Biochemist: The surface in question is a beta-sheet face with an exposed edge strand, plus a neighbouring helical patch. It belongs to PqqD, coenzyme PQQ synthesis protein D, from Nocardiopsis. The binder is an 86-residue minibinder that lays its first helix across the sheet and runs a strand along the edge.
The target sequence: MTGFTPAPGVRYAGTDDGAMLLDLSAGKFFGLNPTAATMWRFLACGTSPEETALRLASDLGVSAEQLVEDVRSLTAALLDRGLLSEEVSAP
The starting binder: NPRKRGILRIFVRLALEYAASRGLRVVRVRGEIDESVPDPDIVAAPVELPVEDPRGRLGILRSAIRMSLSRDRPALYEFPIHYRPV

The predicted pose of the binder on its target:
């Protein structure tokens, strides 16, 4: 199962109103709105985009199918910017 | 605005972590964080934050406001921060 972890040197600080990421190696700062910050916390702990969407959909009472697309899009953006690293492990 | 203040506080916290990762002694963060008297224990890194560049400080504030107002879809923002060597 494919999981994720924060890339080396990435730091996170959050509030109820959003969060920020710092890539220490690049010296770059990124902001996450409240929805993205919540998704980050799941993804950074190894939760798949699909499971992240399921948990959020349950909490919000909305369609997981719509949320999974949003989570996948955020995951791709985080990977593209080097904020997440992909981890592959055998069962 | 409490939302703006919270985001600025975590930005300062992360800027201090950045300075520490470079082995820099934190000296003072220039600029105001909010309308109340700044916490006197905020100590700036030798690398100045780009508070003199209108795109620097104002860009951070604008991004923090937009970030706090958008809740329907996930959004990722890059902050336009320009580091200047001390």
């Amino acid at each position: 199962m494919t999981g994720f972890t924060p890339a080396p040197g990435v730091r996170y600080a959050g509030t109820d109103d959003g969060a920020m990421l710092l890539d220490l190696s690049a010296g770059k700062f990124f902001g996450l709105n409240p929805t993205a910050a919540t998704m980050w916390r799941f993804l950074a702990c190894g939760t798949s985009p699909e499971e992240t969407a399921l948990r959020l959909a349950s909490d919000l009472g909305v369609s997981a199918e719509q949320l999974v697309e949003d989570v996948r899009s955020l995951t791709a953006a985080l990977l593209d910017r080097g904020l997440l690293s992909e981890e592959v492990s055998a069962p | 605005n409490p939302r703006k203040r919270g985001i600025l506080r975590i930005f300062v916290r992360l800027a201090l972590e950045y300075a520490a990762s470079r082995g820099l002694r934190v000296v003072r963060v220039r600029g105001e964080i909010d309308e109340s008297v700044p916490d006197p224990d905020i100590v700036a890194a030798p690398v100045e934050l780009p508070v003199e560049d209108p795109r620097g400080r104002l860009g951070i504030l604008r991004s923090a406001i937009r970030m706090s107002l958008s809740r329907d879809r996930p959004a990722l923002y890059e902050f336009p921060i320009h580091y200047r060597p001390v």
What holds the two together at the outset?

Structural biologist: In the modelled complex, binder helix residues I10, F11 and L14 cover a greasy target patch that includes A13, M20, L22 and F29. Around it sit charged pairs: binder R3 with target D17, E17 with R11, R73 with D70, and E78 with R81. Binder A75, Y77 and F79 pair backbone to backbone with target N33, G31 and F29. Everything here, structures and outcomes alike, comes from a prediction model's scoring of the interface, and no experiment has confirmed any of it.

Biochemist: The first design combines I10V, F11L and Y77D. In the starting binder, I10 touches target A13, T15, A19 and M20, F11 touches M20 and F29, and Y77 pairs with and rests against G31. What happens?

Structural biologist: Predicted binding is reduced, so the starting binder remains the running best. The model finds no trustworthy placement for the variant, which leaves no new contacts to read. One possible reason is the negative charge that Y77D puts into the edge strand, but three mutations arrive together and none can be blamed alone.

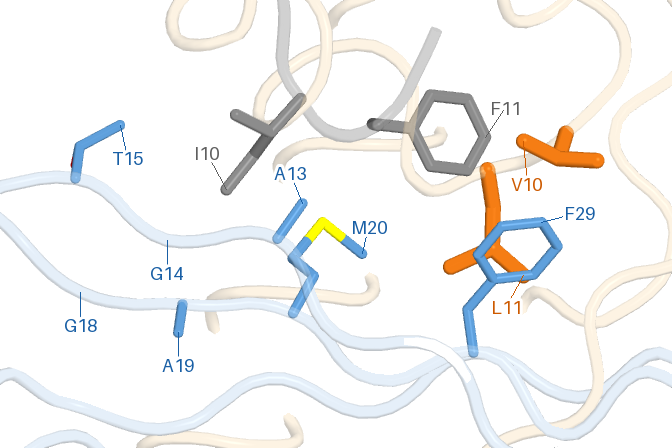
Binder mutations I10V and F11L laid onto the earlier pose, with old side chains in gray, new ones in orange and target residues such as A13, M20 and F29 in blue. Throughout, dashed lines are the polar contacts of just the one model drawn; the text goes by what most predictions agree on, which may be fewer bonds.

Biochemist: Next is S21A, on the helix. S21 only grazes target L24. Does alanine change anything?

Structural biologist: Predicted binding is essentially unchanged, and the running best stays as it was. A21 makes a somewhat fuller contact with L24, as a small nonpolar side chain might against a leucine. The position lies at the margin of the interface, which probably limits its influence.

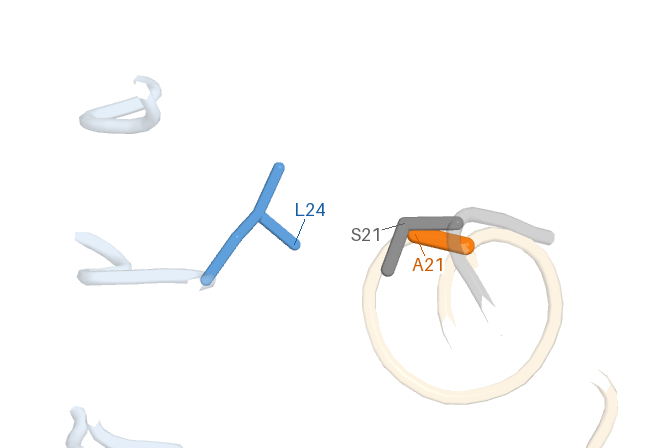
Binder mutation S21A beside target L24.

Biochemist: R22L is one turn along. The R22 side chain hydrogen-bonds to the backbone of target L24 and S25. How does leucine fare there?

Structural biologist: It is expected to reduce affinity, and the mutation is not kept. The model no longer gives a dependable pose, so the new contacts are unknown. Leucine cannot form hydrogen bonds through its side chain, and that loss is the likely reason.

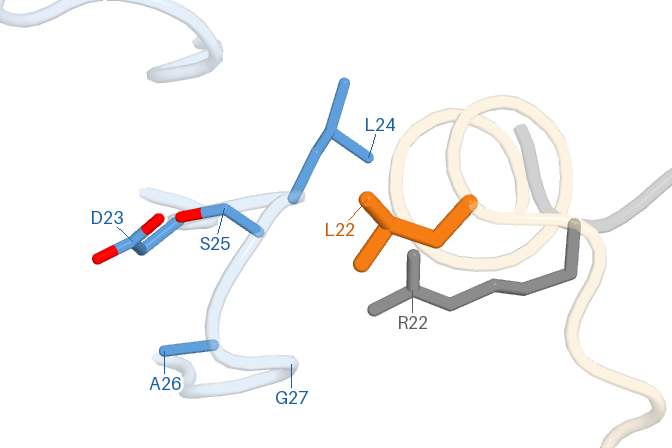
Binder mutation R22L laid onto the earlier pose, near target L24 and S25.

Biochemist: L14M sits mid-helix. L14 contacts target A13, M20, L22 and F29. What does methionine do?

Structural biologist: The prediction barely moves, so L14 stays in the running best. M14 keeps L22 and F29, gives up A13 and M20, and picks up R11. Both side chains are nonpolar and similar in size, which probably explains the even result.

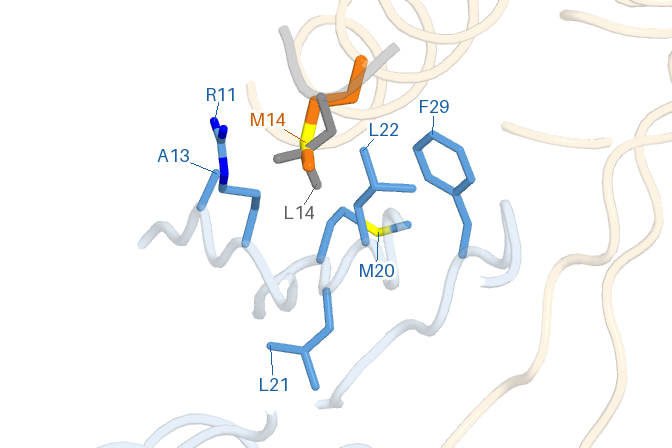
Binder mutation L14M among target residues R11, A13, M20, L22 and F29.

Biochemist: M67F is on the binder's third strand, where M67 lies against target G31, L32 and N33. And phenylalanine?

Structural biologist: This one is expected to enhance affinity by a large margin, and F67 enters the running best. The ring reaches M20 while holding on to G31 and L32, and it gives up N33. A larger nonpolar surface against M20 is a plausible reason. Contacts shift elsewhere too: binder I10 gains G14 and I65 gains M20, while L76 trades R81 for L83.

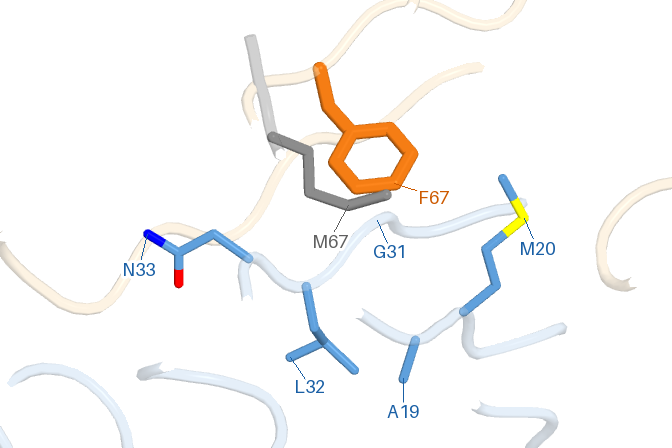
Binder mutation M67F near target M20, G31, L32 and N33.

Biochemist: With F67 in place, the next design brings E17Q, F67Y and R73M. E17 forms a salt bridge with target R11, F67 covers M20, G31 and L32, and R73 has a salt bridge with D70 and a backbone hydrogen bond to N33. What is the result?

Structural biologist: Predicted binding is much reduced, and none of the three is carried forward. Again there is no reliable pose to examine. E17Q and R73M each remove a charge that had an opposite partner on the target, which may well contribute, but the design cannot divide the loss among its mutations.

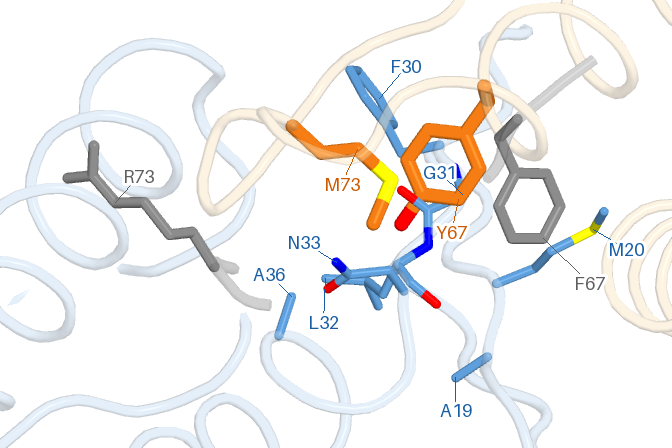
Binder mutations F67Y and R73M laid onto the earlier pose, near target M20, G31, L32 and N33.

Biochemist: R71E reverses a charge in the loop before the edge strand. In the running best, R71 rests on target P34, and its backbone hydrogen-bonds to T35. What does the reversal do?

Structural biologist: Predicted binding is improved, and E71 joins F67 in the running best. Yet E71 makes the same two contacts, with P34 and T35. The small changes elsewhere, such as L14 exchanging R11 for L21, do not account for the gain either, so its cause stays open.

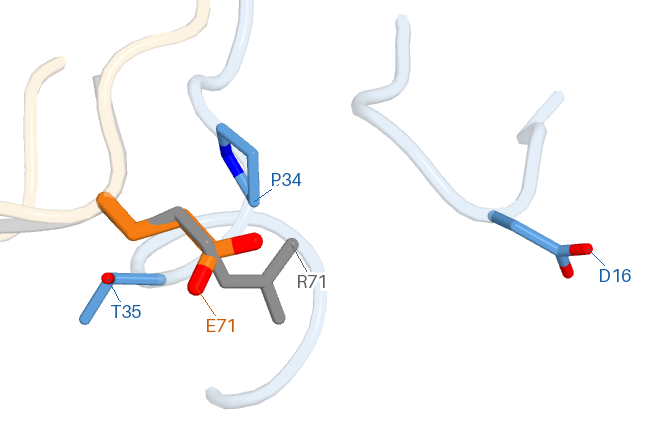
Binder mutation R71E near target D16, P34 and T35.

Biochemist: I10V now appears by itself. I10 touches target A13, G14, T15, A19 and M20. How does the shorter side chain do?

Structural biologist: It is expected to reduce affinity, so I10 stays. V10 keeps A13, G14 and M20 but loses T15 and A19, which fits a smaller side chain covering less surface. Further away, binder I81 also loses its backbone pairing with target G27, so the local change may not be the whole story.

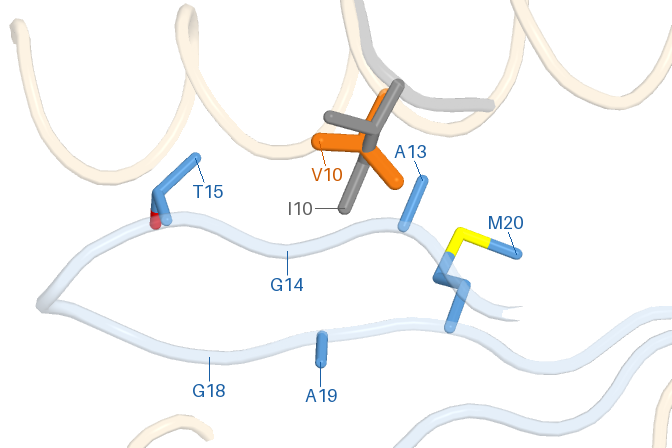
Binder mutation I10V near target A13, G14, T15, A19 and M20.

Biochemist: That leads to I81 itself, with I81P. I81 pairs backbone to backbone with target G27 and packs against G27 and F29. What does proline bring?

Structural biologist: Lower predicted binding, and I81 is retained. P81 still lies against G27 and F29, but the backbone pairing is gone. Proline has no backbone N–H to offer, which probably explains the loss. New contacts from binder A15 and Y18 to F29 do not make up for it.

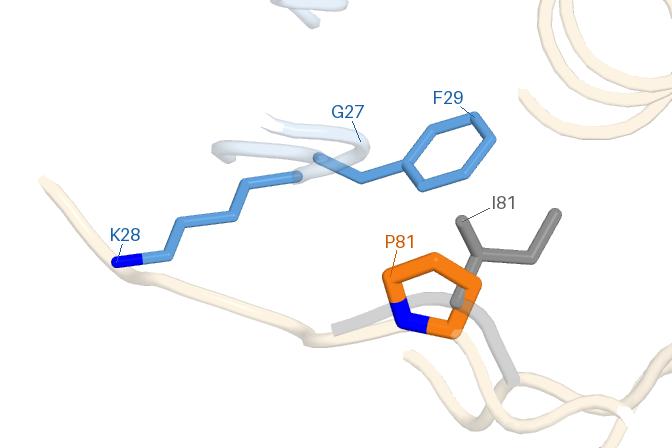
Binder mutation I81P beside target G27, K28 and F29.

Biochemist: R3F is at the start of the helix, where R3 forms a salt bridge with target D17 and packs against it. What does an aromatic do there?

Structural biologist: The mutation is predicted to weaken binding, and R3 remains. F3 still touches D17, but without a positive charge it cannot form the salt bridge, the likeliest cause of the drop. Binder I10 also loses T15 and A19 in this model.

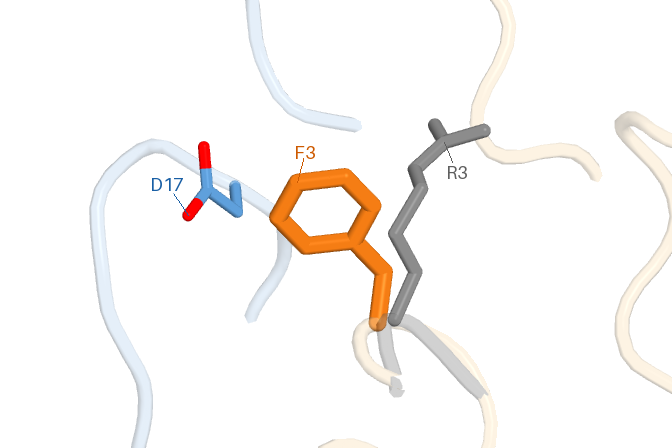
Binder mutation R3F beside target D17.

Biochemist: E17P tests the partner of target R11 on its own. What becomes of that salt bridge?

Structural biologist: It disappears, and predicted binding is reduced, so E17 stays in the running best. P17 has only marginal contact with R11 and L24. Losing the charge is one likely reason. Proline is also a poor fit within a helix, and the model cannot separate the two effects.

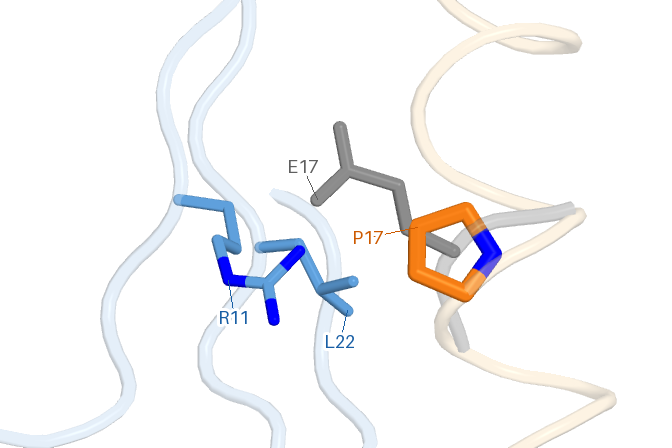
Binder mutation E17P near target R11 and L22.

Biochemist: L76W is on the edge strand. L76 nestles among target F30, L32, A77, L78, R81 and L83. Does tryptophan find room?

Structural biologist: Not in the same place. Affinity is expected to fall, and L76 is kept. W76 touches S73, L74 and A77 instead, giving up most of leucine's neighbours. The indole is probably too large for the space that leucine fills.

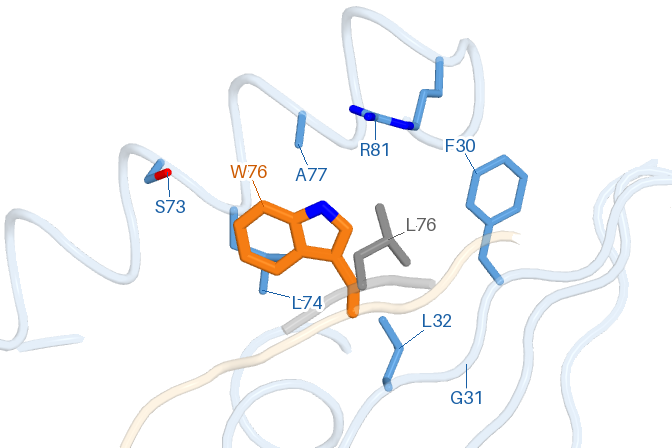
Binder mutation L76W near target F30, L32, S73, L74, A77 and R81.

Biochemist: The next design joins L14I, E71Q and E78M. L14 covers target A13, M20, L21, L22 and F29. E71 touches P34 and T35. E78 forms salt bridges with K28 and R81 and packs on K28 and F30. What follows?

Structural biologist: Predicted binding is reduced, and the running best stands. I14 loses A13 and L21, Q71 keeps its contacts, and M78 still touches K28 and F30 but has no salt bridges. The missing charge at 78 is a reasonable suspect, though the three mutations cannot be told apart.

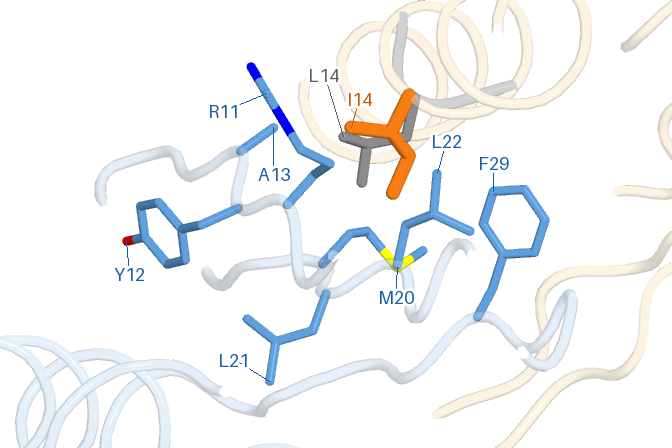
Binder mutation L14I among target A13, M20, L21, L22 and F29.

Biochemist: Another trio is R13E, R73A and E78S. R13 just grazes target A13, R73 has its salt bridge with D70 and backbone hydrogen bond to N33, and E78 is as before. What is the prediction?

Structural biologist: It is unfavourable, with weaker binding expected, and none of the trio is adopted. E13 grazes A13 just as arginine did. A73 keeps the backbone hydrogen bond but not the salt bridge, and S78 retains only F30. Two sets of charge pairs are lost at once, which probably matters, though their shares are unknown.

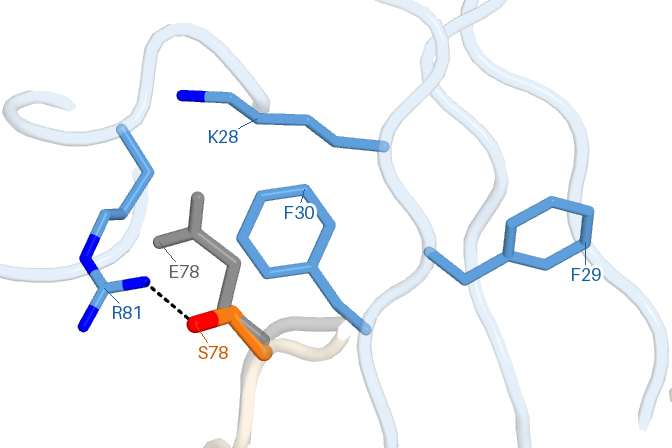
Binder mutation E78S near target K28, F30 and R81.

Biochemist: Y18R returns to the helix. Y18 lies over target L22 and G27. Can arginine replace it?

Structural biologist: Predicted binding is reduced, so the tyrosine stays. R18 keeps L22 and G27 and even adds F29, so the number of neighbours is not the problem. A charged side chain is probably less at home on this largely nonpolar patch. The hydrogen bond from R22 to L24 and the I81 pairing with G27 are also lost.

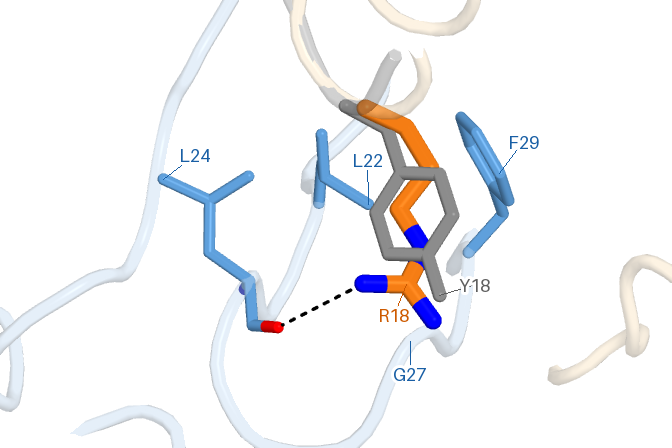
Binder mutation Y18R near target L22, L24, G27 and F29.

Biochemist: S70W is in the loop. S70 contributes a backbone hydrogen bond to target N33. What does a large aromatic add?

Structural biologist: Nothing useful, by this prediction: affinity is expected to drop, and S70 is kept. The backbone hydrogen bond survives, and the tryptophan side chain gains no target contact of its own. The contacts do not explain the drop.

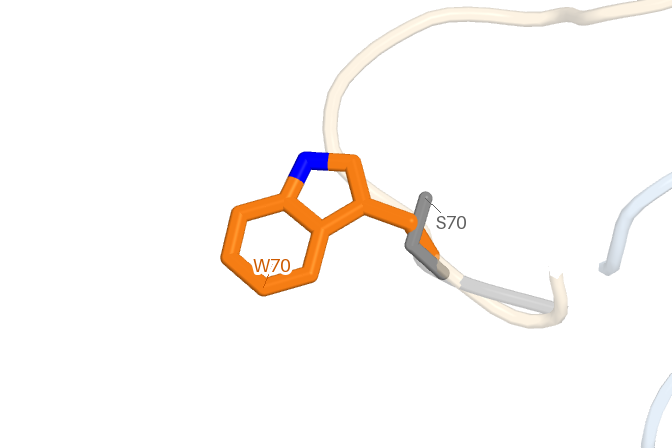
Binder mutation S70W, with no target residue close enough to be drawn.

Biochemist: Now I10V, F11L and F67M come together, the last restoring the starting residue. I10 covers target A13, G14, T15, A19 and M20, F11 covers M20 and F29, and F67 now touches only G31. What does the combination do?

Structural biologist: Predicted binding is improved, and all three enter the running best alongside E71. V10 keeps A13, T15 and M20, L11 keeps F29, and M67 touches G31 and L32. V10 alone was unfavourable beside F11 and F67, so its value seems to depend on its neighbours. Smaller side chains may fit together better here, but the gain belongs to the set.

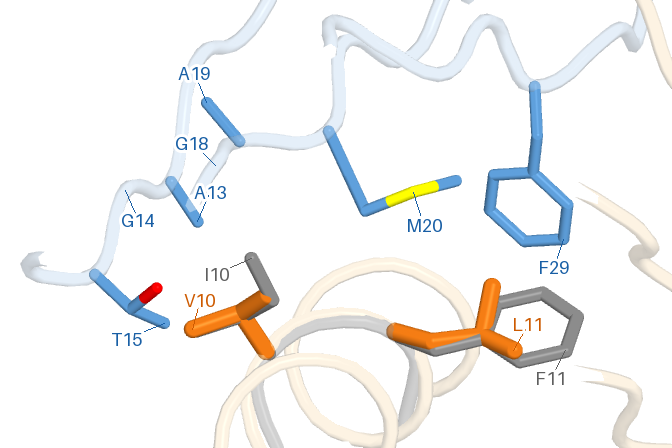
Binder mutations I10V and F11L near target A13, G14, T15, A19, M20 and F29.

Biochemist: Then A75L, on the edge strand. A75 pairs with target N33 through its backbone and packs against it. Does a bulkier side chain matter?

Structural biologist: Hardly; predicted binding is unchanged, and A75 stays. L75 keeps the pairing and the packing on N33. Since the backbone makes the hydrogen bonds, it is reasonable that the side chain has little effect.

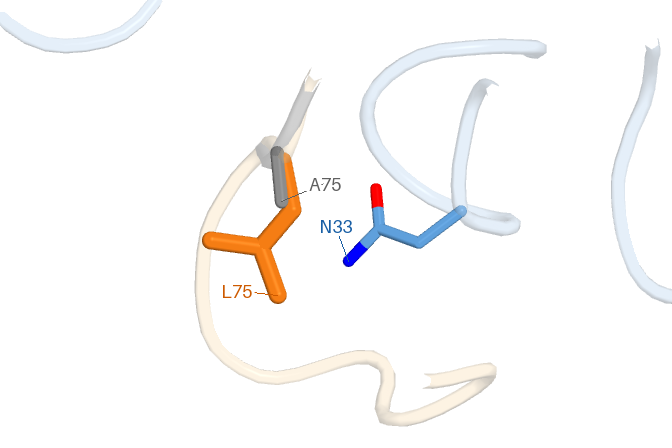
Binder mutation A75L beside target N33.

Biochemist: Which design stands at the end, and how does it compare with the start?

Structural biologist: The best is the design with I10V, F11L and R71E, and with methionine at 67 as in the starting binder. Its predicted binding is much improved over the start.
The final binder: NPRKRGILRVLVRLALEYAASRGLRVVRVRGEIDESVPDPDIVAAPVELPVEDPRGRLGILRSAIRMSLSEDRPALYEFPIHYRPV

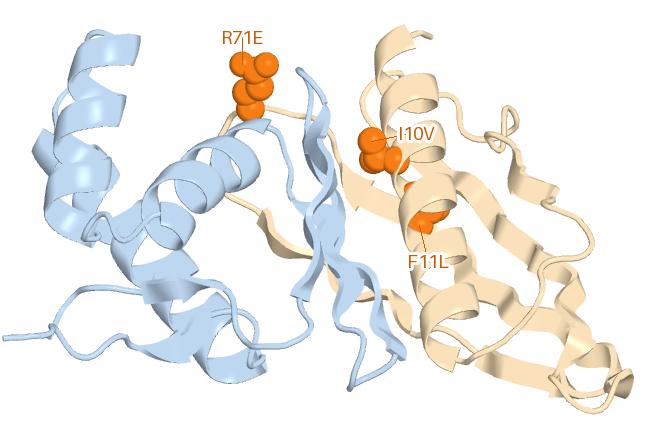
The whole final complex, with the target in pale blue, the binder in pale orange and the side chains that differ from the start as orange spheres.

Biochemist: So what does this target want from a binder?

Structural biologist: The predictions favor a nonpolar helix face at binder positions 10, 11 and 14, set against target A13, M20, L22 and F29. Sizes there should be chosen together: V10 disappoints alone but does well with L11 and M67. Methionine serves as well as leucine at 14. Position 67 accepts methionine or phenylalanine, depending on the surroundings.

Biochemist: And around that core?

Structural biologist: Charges that match the target. The predictions favor arginine at 3 for D17 and glutamate at 17 for R11. Arginine at 73 for D70 and glutamate at 78 for K28 and R81 look valuable too, though their replacements were only seen in company. R22 earns its place through hydrogen bonds to the target's backbone, and Y18 is preferred to arginine. Glutamate at 71 beats arginine for reasons the contacts do not show.

Biochemist: What about the edge strand?

Structural biologist: Keep its backbone free to pair with target G27, F29, G31 and N33, which argues against proline at 81. Leucine suits 76, where tryptophan is too bulky, while 75 tolerates either alanine or leucine. Overall, the things to avoid are lost charge partners, a charge placed over the greasy patch, and large aromatics at 70 or 76.